A binder for this site on complement C1q-like protein 4 from oysters (Ostreidae) faces a mixed chemical problem: arginines, an aspartate, histidines and small polar groups lie among a tyrosine and an isoleucine. Each binder side chain must trade charge and hydrogen bonding against nonpolar fit. All structures and binding effects described here are computed, not measured.

The target, possibly one domain of the full protein: MCRILINNIAVPGTSESFQEPVIFHSYLSNNSPPNLGTHHVIAFDAIPINKGNGYHHDNGIFEAPRPGTYVFFWTINTYPRGYIRTELVVNGNVISSGVTDSHADDGIMSGTNVAIADLVTGDHVYVRLRHTAINYIYSNAEGRSTFSGWLLH

The starting minibinder, 66 residues long: MKLDLSGYSDDELQRLYDIAIANLKIIDAGGEPTANALWDAFRARQPGGDIDDVAAEILAEIQRRQ

The predicted pose of the binder on its target:
């Protein structure tokens, strides 16, 4: 077909001009067990927001319900004298990393990390430890360790 | 992994912990740890375990003694 422009033009924006949000916010409701091991996937157990139902608290995996560009934030707090390195993993590939380091401190330290990724439906995203966490991941009502994300477009 | 830490004073454990973390940071940056007499003697007696696991166990023992 020299395409009759009318018959096979996709109508731009009809399904894309308004879509339900995809957004989650999750956190650890309590401190982690100490010394979680290498490549442990952090399962953020509390999910006050999970629009699009992509985040699964049982295994800590976000499964993209639709394609698009996503923004992810994760905050890892260390217990005093801690040293924690994390990775954001998309379909088994590390795309970003973070470090929270309180090893020389008697105080809690916080590290917040951001990553942006283009995803397709069914892509898996999670935060994991790069190596054994030194001490606890600190999280309680006074300061939460979190994992959040949303579909930008 | 289980380390035998019973023969070390509180001061020695603290020094070993500080060295373990310093070495872990060097390894994380792609470097090679430098020689240290206390650490090298400790590791010669107990050569098993990755340094992150060793550091975690030393810290756990320091905290248990407090």
């Amino acid at each position: 077909m020299c395409r009759i422009l009318i018959n096979n033009i996709a109508v731009p924006g009809t399904s894309e001009s308004f879509q339900e949000p995809v957004i989650f916010h999750s956190y650890l409701s309590n401190n982690s067990p100490p010394n979680l091991g290498t490549h442990h996937v952090i399962a953020f157990d509390a999910i006050p927001i999970n629009k699009g139902n992509g985040y699964h608290h049982d295994n800590g995996i976000f499964e993209a319900p639709r394609p698009g560009t996503y923004v992810f934030f994760w905050t890892i707090n260390t217990y005093p004298r801690g040293y924690i390195r994390t990775e954001l993993v998309v379909n088994g590939n590390v795309i970003s990393s973070g470090v929270t380091d309180s090893h020389a401190d008697d105080g809690i330290m916080s590290g917040t990390n951001v990553a942006i990724a283009d995803l397709v439906t069914g892509d898996h995203v999670y935060v994991r430890l790069r190596h054994t966490a030194i001490n606890y991941i600190y999280s309680n009502a006074e300061g939460r360790s979190t994992f959040s994300g949303w579909l930008l477009h | 992994m289980k380390l035998d830490l019973s023969g070390y004073s509180d001061d020695e454990l603290q020094r070993l912990y500080d060295i373990a973390i310093a070495n872990l940071k060097i390894i994380d940056a792609g470097g090679e740890p430098t020689a240290n007499a206390l650490w090298d003697a400790f590791r010669a007696r107990q050569p098993g375990g990755d340094i992150d696991d060793v550091a975690a166990e030393i810290l756990a023992e320091i905290q248990r003694r407090q």

The target presents Y83, R85 and D101 on strands, and N35, R81, H103, A104 and H131 through N135 on loops. In what follows, N35 and residues numbered 80 or above are the target's; all others are the binder's. The binder approaches with helix 1 (including Y17, I21, L24, K25 and D28) and helix 3 (D52, D53, A56 and L59). Each design is made from, and compared with, the best one so far, called the parent sequence.

Next to the parent sequence, the Y17→D + I21→Q + L24→H design is predicted to bind far worse. In the parent, Y17 and I21 lie against target I134, I21 also touches H103, and L24 rests on Y83 and H131. The variant has no reliable placement, perhaps because helix 1 gives up so much nonpolar surface at once.

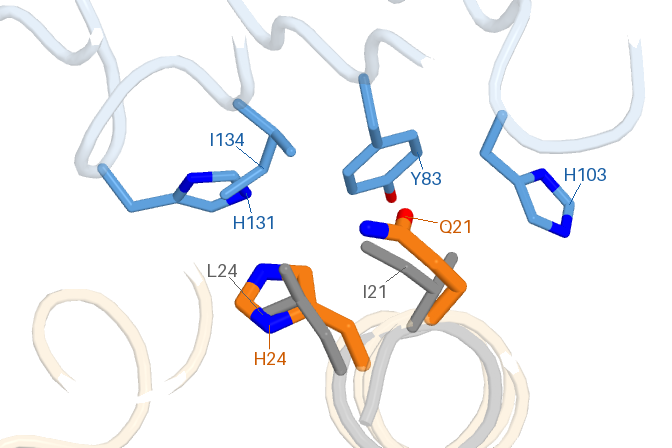
I21→Q and L24→H laid onto the parent's pose near target Y83, H103, H131 and I134, with old side chains gray, new ones orange and target residues blue. The close-ups each come from a single predicted structure, whose polar contacts are dashed; a bond that most other predictions lack is treated as absent in the text.

Y17→V likely gives a looser binder in the model. Tyrosine hydrogen-bonds to the backbone of target R81 and covers I134. With valine the docking becomes uncertain; a short, branched side chain probably cannot fill in for the ring.

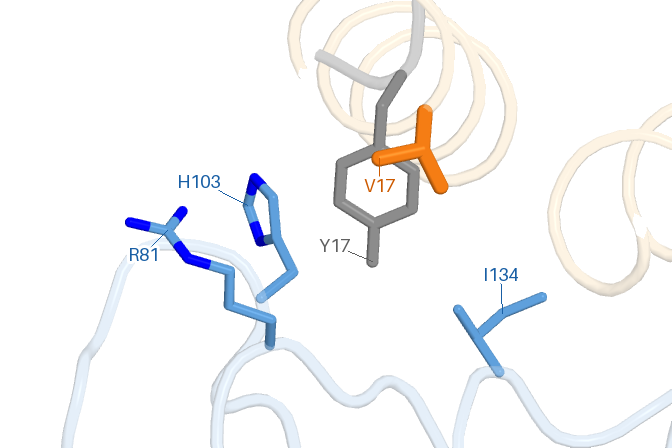
Y17→V beside target R81, H103 and I134.

With Q14→D + Y17→F, predicted affinity rises above the parent's. On helix 1, Q14 only grazes target R81, whereas D14 forms a salt bridge with it. F17 gives up the hydrogen bond but lies against both R81 and I134. An acid for the arginine's charge and a ring for its nonpolar stem make a plausible pair, though their contributions cannot be separated. Both edits carry forward.

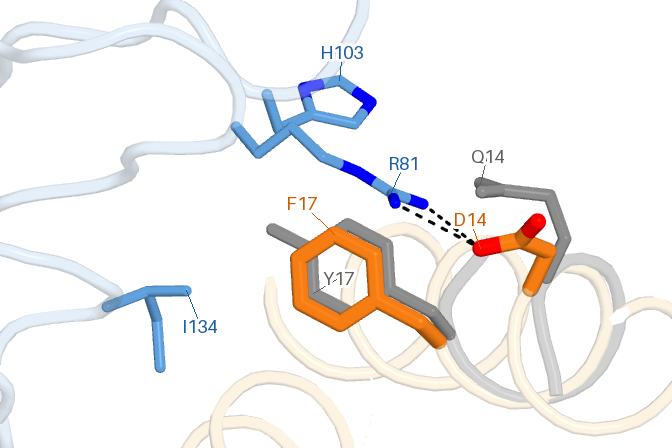
Y17→F and Q14→D near target R81, H103 and I134.

The D18→M + L24→I + Q46→N design is expected to bind better than its parent. Position 18 on helix 1 trades a salt bridge with target R81 for methionine packing against H103 and A104, perhaps affordable because D14 already pairs with R81. I24 keeps Y83 but leaves H131, and loop position 46 makes no lasting contact either way. Elsewhere, F17 reaches H103, I21 reaches Y83 and D52 pairs with R85, while K25 loses its packing on H103 and D28 keeps only its salt bridge. No single edit can claim the gain, and all three enter the parent sequence.

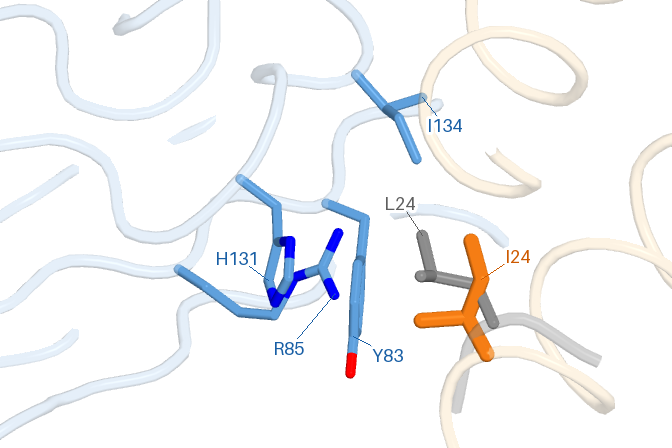
L24→I among target Y83, R85, H131 and I134.

D28→N + D52→G is predicted to loosen binding greatly. Both aspartates form salt bridges with target R85, and D52 also hydrogen-bonds to H131. Their replacements only skim the surface, and binder A55 loses I134. R85 is probably left without a counter-charge, and glycine may also destabilize helix 3.

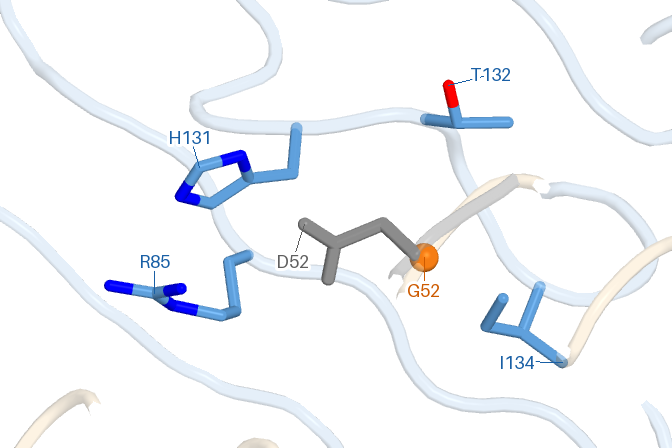
D52→G near target R85, H131, T132 and I134.

Modelled affinity sinks below the parent's with D52→L + A56→S. Leucine rests on target H131 and I134, and serine hydrogen-bonds to N35 where alanine simply touched it. These gains apparently fail to repay the loss of D52's salt bridge and hydrogen bond, along with the packing of I24 on Y83 and A55 on I134.

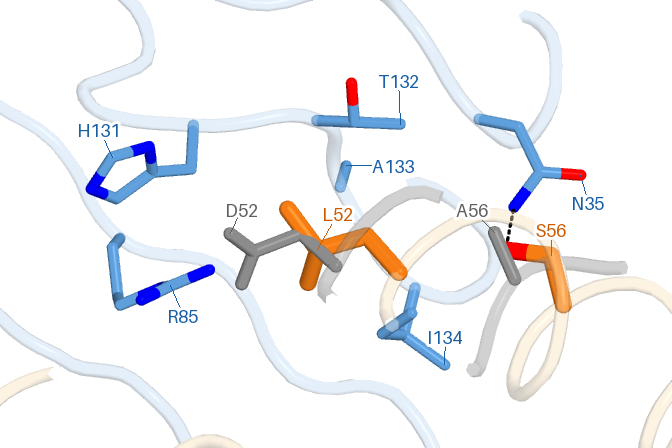
D52→L and A56→S near target N35, R85, H131, T132 and I134.

Compared with the parent, I21→P + K25→A + A60→M is predicted to bind far worse. I21 spans target Y83, H103 and I134, K25 lies on Y83 and pairs with D101, and A60 has no stable contact. No dependable complex emerges. Proline may disrupt helix 1 just as alanine removes a salt bridge.

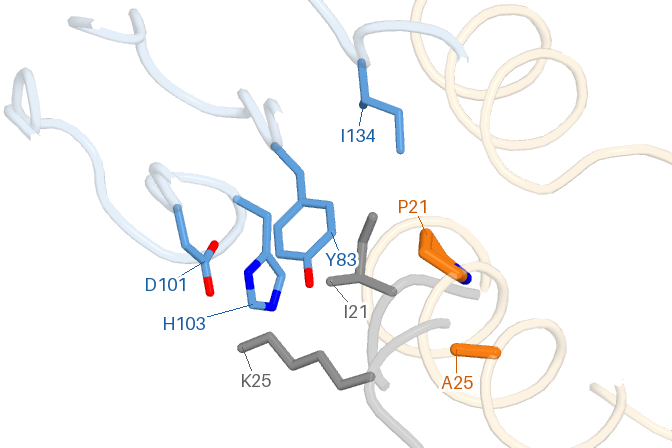
I21→P and K25→A laid onto the parent's pose by target Y83, D101, H103 and I134.

I21→Q + A56→W + L59→S likely makes a far looser binder, by computation, and its position on the target is unresolved. The edits put polar groups in place of I21 and of L59, which lies against target R81 and N135. They also put a large ring where alanine meets N35. Lost packing or crowding could each be responsible.

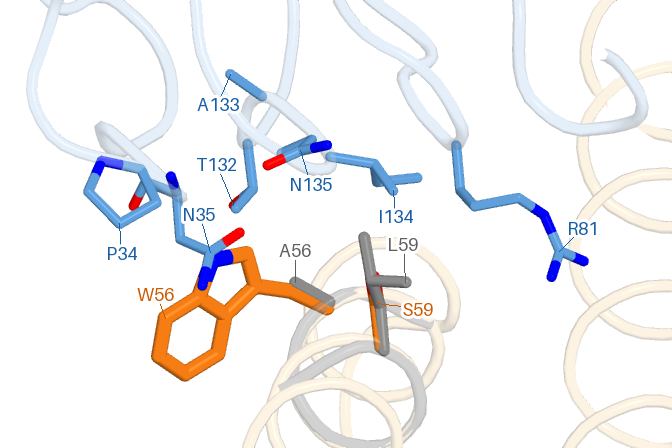
A56→W and L59→S laid onto the parent's pose near target N35, R81, I134 and N135.

For F17→L + I21→V + D52→Q, predicted affinity falls far below the parent's. The edits look mild, but they shrink two side chains sharing target H103 and I134 and remove a charge facing R85. The variant cannot be placed with confidence, so the blame cannot be divided.

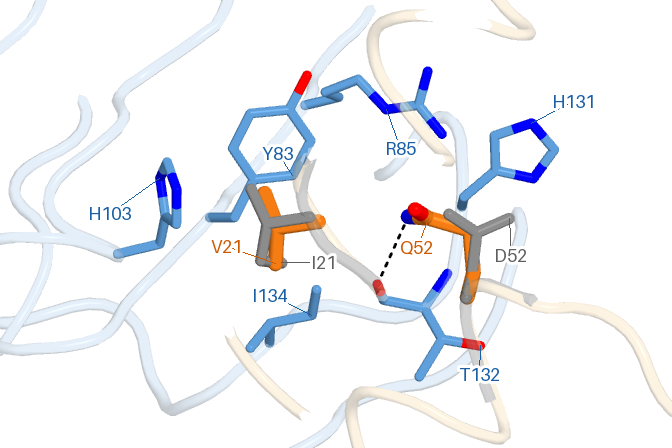
D52→Q and I21→V near target Y83, R85, H103, H131 and I134.

The D53→E design is predicted to bind about as well as the parent, which is retained. Aspartate hydrogen-bonds to target T132, while the longer glutamate simply rests against it. That hydrogen bond therefore seems to matter little, or the new packing makes up for it.

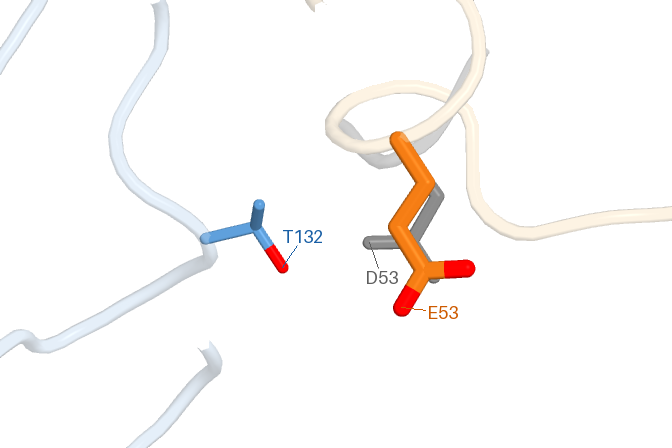
D53→E beside target T132.

D14→L + A56→R is expected to bind much more loosely, with no trustworthy binding mode. Leucine cannot keep D14's salt bridge to target R81. Arginine brings length and positive charge to the spot where alanine touches N35. Either change could account for the result.

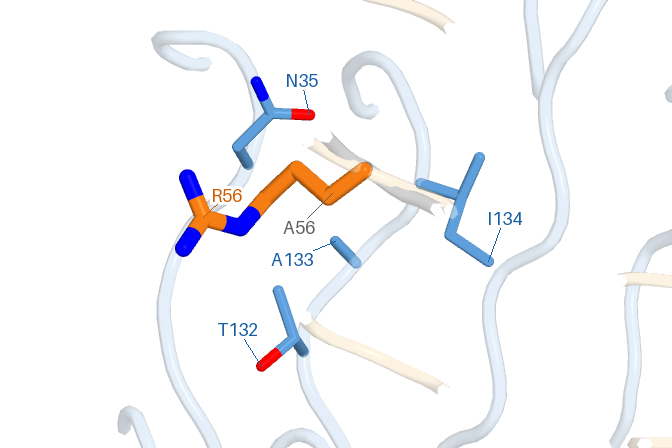
A56→R laid onto the parent's pose by target N35, T132, A133 and I134.

Computed affinity drops far below the parent's with D14→L + L59→E. In the parent, D14 pairs with target R81 and L59 lies against it; the edits reverse which of them is acidic and which nonpolar. The docking is left uncertain, suggesting that an acid near R81 helps only when suitably placed.

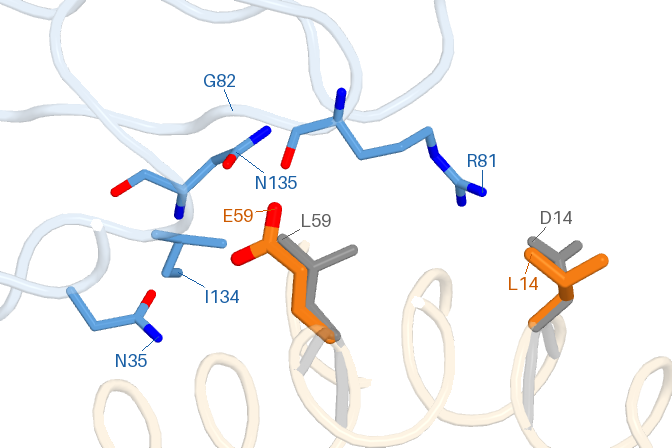
L59→E and D14→L laid onto the parent's pose near target R81, I134 and N135.

Next to the parent, F17→S + I24→W is predicted to bind far worse. Serine removes the ring touching target R81, H103 and I134, while tryptophan adds bulk where isoleucine meets Y83. No convincing pose results, and a ring at 24 apparently does not replace the one at 17.

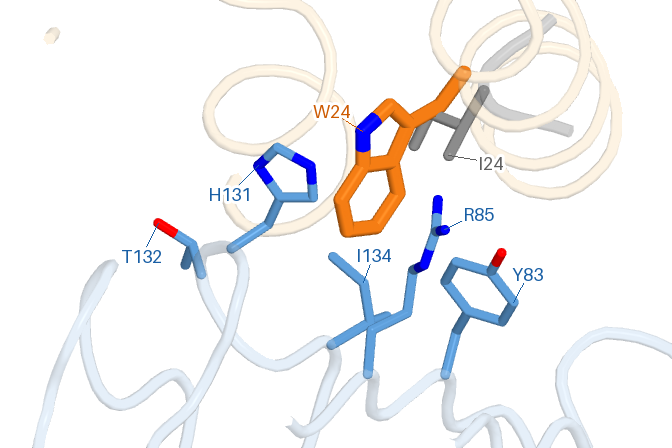
I24→W among target Y83, R85, H131 and I134.

L59→F likely yields a far looser binder in the model. Phenylalanine keeps leucine's contacts with target R81 and N135 and adds I134. However, binder I21 and A55 both lose I134, and I24 loses Y83. The larger ring may prop the binder away from the surface, so one added contact can cost packing on both helices.

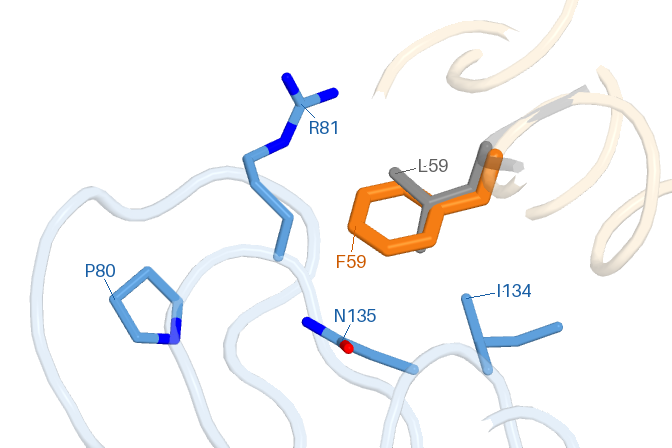
L59→F beside target P80, R81, I134 and N135.

The predicted affinity of M18→Q + K25→H + A56→Q sinks far below the parent's, and the complex is poorly defined. Glutamines replace nonpolar groups facing target H103 and A104 and, on helix 3, N35. Histidine, shorter than lysine and mostly neutral, is probably a poor partner for D101.

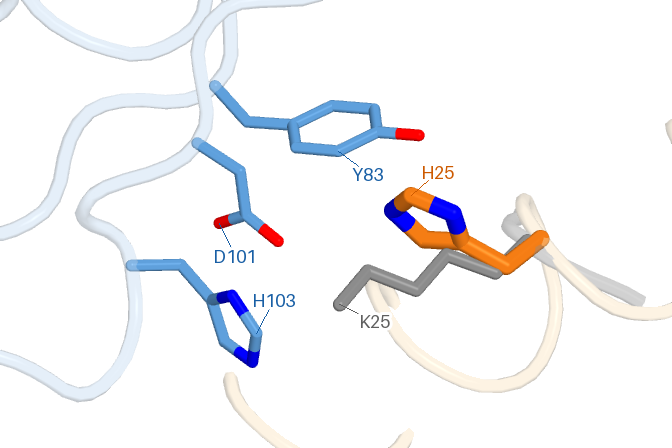
K25→H laid onto the parent's pose near target Y83, D101 and H103.

Against the parent, F17→M + M18→L + D28→F is expected to bind far worse. Positions 17 and 18 stay nonpolar but change shape beside target H103, and phenylalanine cannot keep D28's salt bridge to R85. Without a credible pose, lost charge and altered fit both remain possible causes.

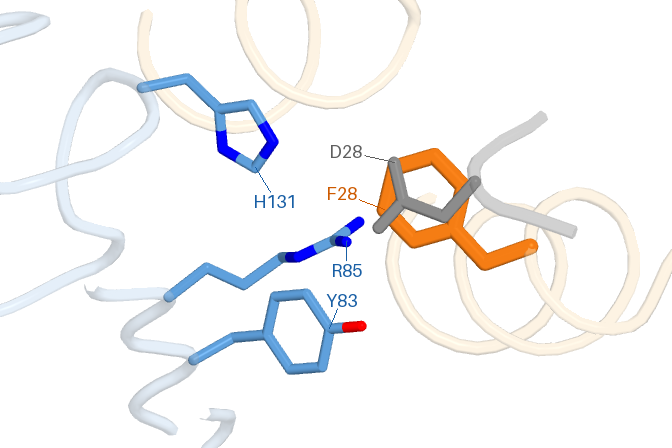
D28→F near target Y83, R85 and H131.

A56→V likely gives a tighter binder, according to the prediction. Like alanine, valine rests on target N35, while D52 loses its packing on H131 and D53 its hydrogen bond to T132. The contacts do not explain the gain, although two extra methyl groups may fill the space more snugly. V56 joins the parent sequence.

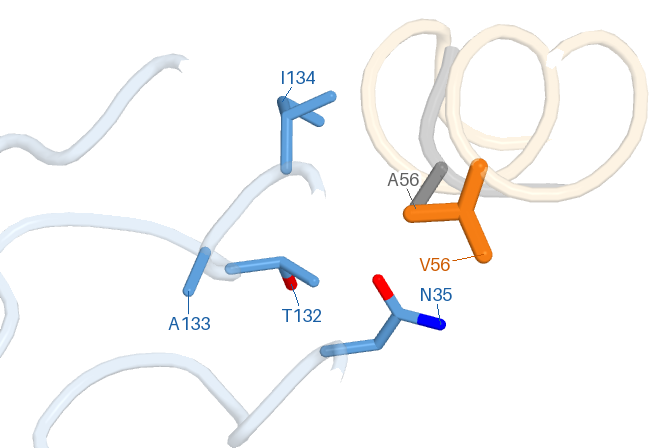
A56→V beside target N35, T132, A133 and I134.

With F17→D + M18→R + D52→W, modelled affinity falls far below the parent's. D17 pairs with target R81 and hydrogen-bonds to H103, W52 spreads over Y83, H131, T132 and I134, and D28 gains a hydrogen bond to Y83. Yet R18 puts a positive charge near R81, the salt bridge from 52 to R85 disappears, and I21 leaves Y83. Repulsion and the loss of the packing by F17 and M18 may outweigh the new contacts.

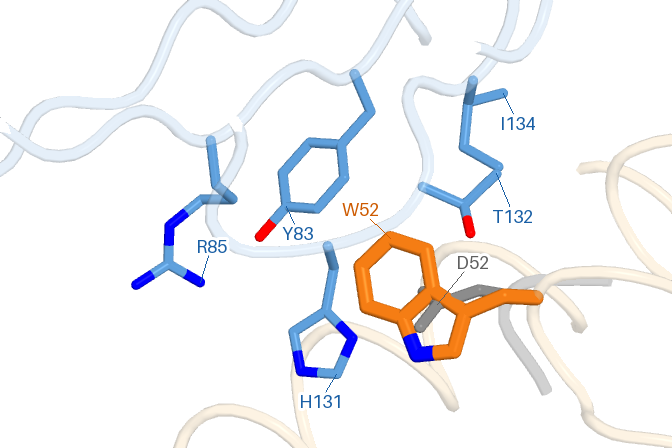
D52→W among target Y83, R85, H131, T132 and I134.

The best design overall carries Q14→D + Y17→F + D18→M + L24→I + Q46→N + A56→V. It is predicted to bind far better than the start, with a confidently modelled interface.

Its sequence: MKLDLSGYSDDELDRLFMIAIANIKIIDAGGEPTANALWDAFRARNPGGDIDDVAVEILAEIQRRQ

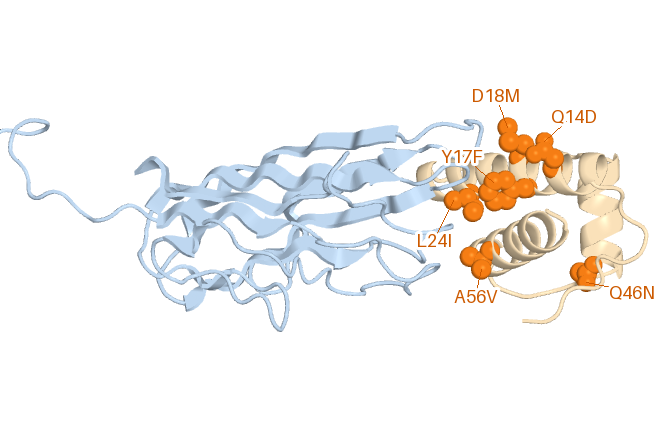
The whole final complex, with the target pale blue, the binder pale orange and side chains that differ from the start as orange spheres.

The predictions favor a nonpolar center on helix 1: an aromatic ring at 17, methionine at 18 and isoleucine at 21, together covering target R81, Y83, H103, A104 and I134. Around it they favor matched charges, with D14 facing R81, K25 facing D101, and D28 and D52 facing R85. On helix 3 they favor valine at 56 against N35 and leucine at 59 against R81 and N135, while 53 accepts either acid. They disfavor valine at 17 and phenylalanine at 59. With less certainty, since these edits came in groups, they also disfavor polar residues in the center, removal of the paired charges, a positive charge near R81, and bulky side chains at 24, 52 or 56.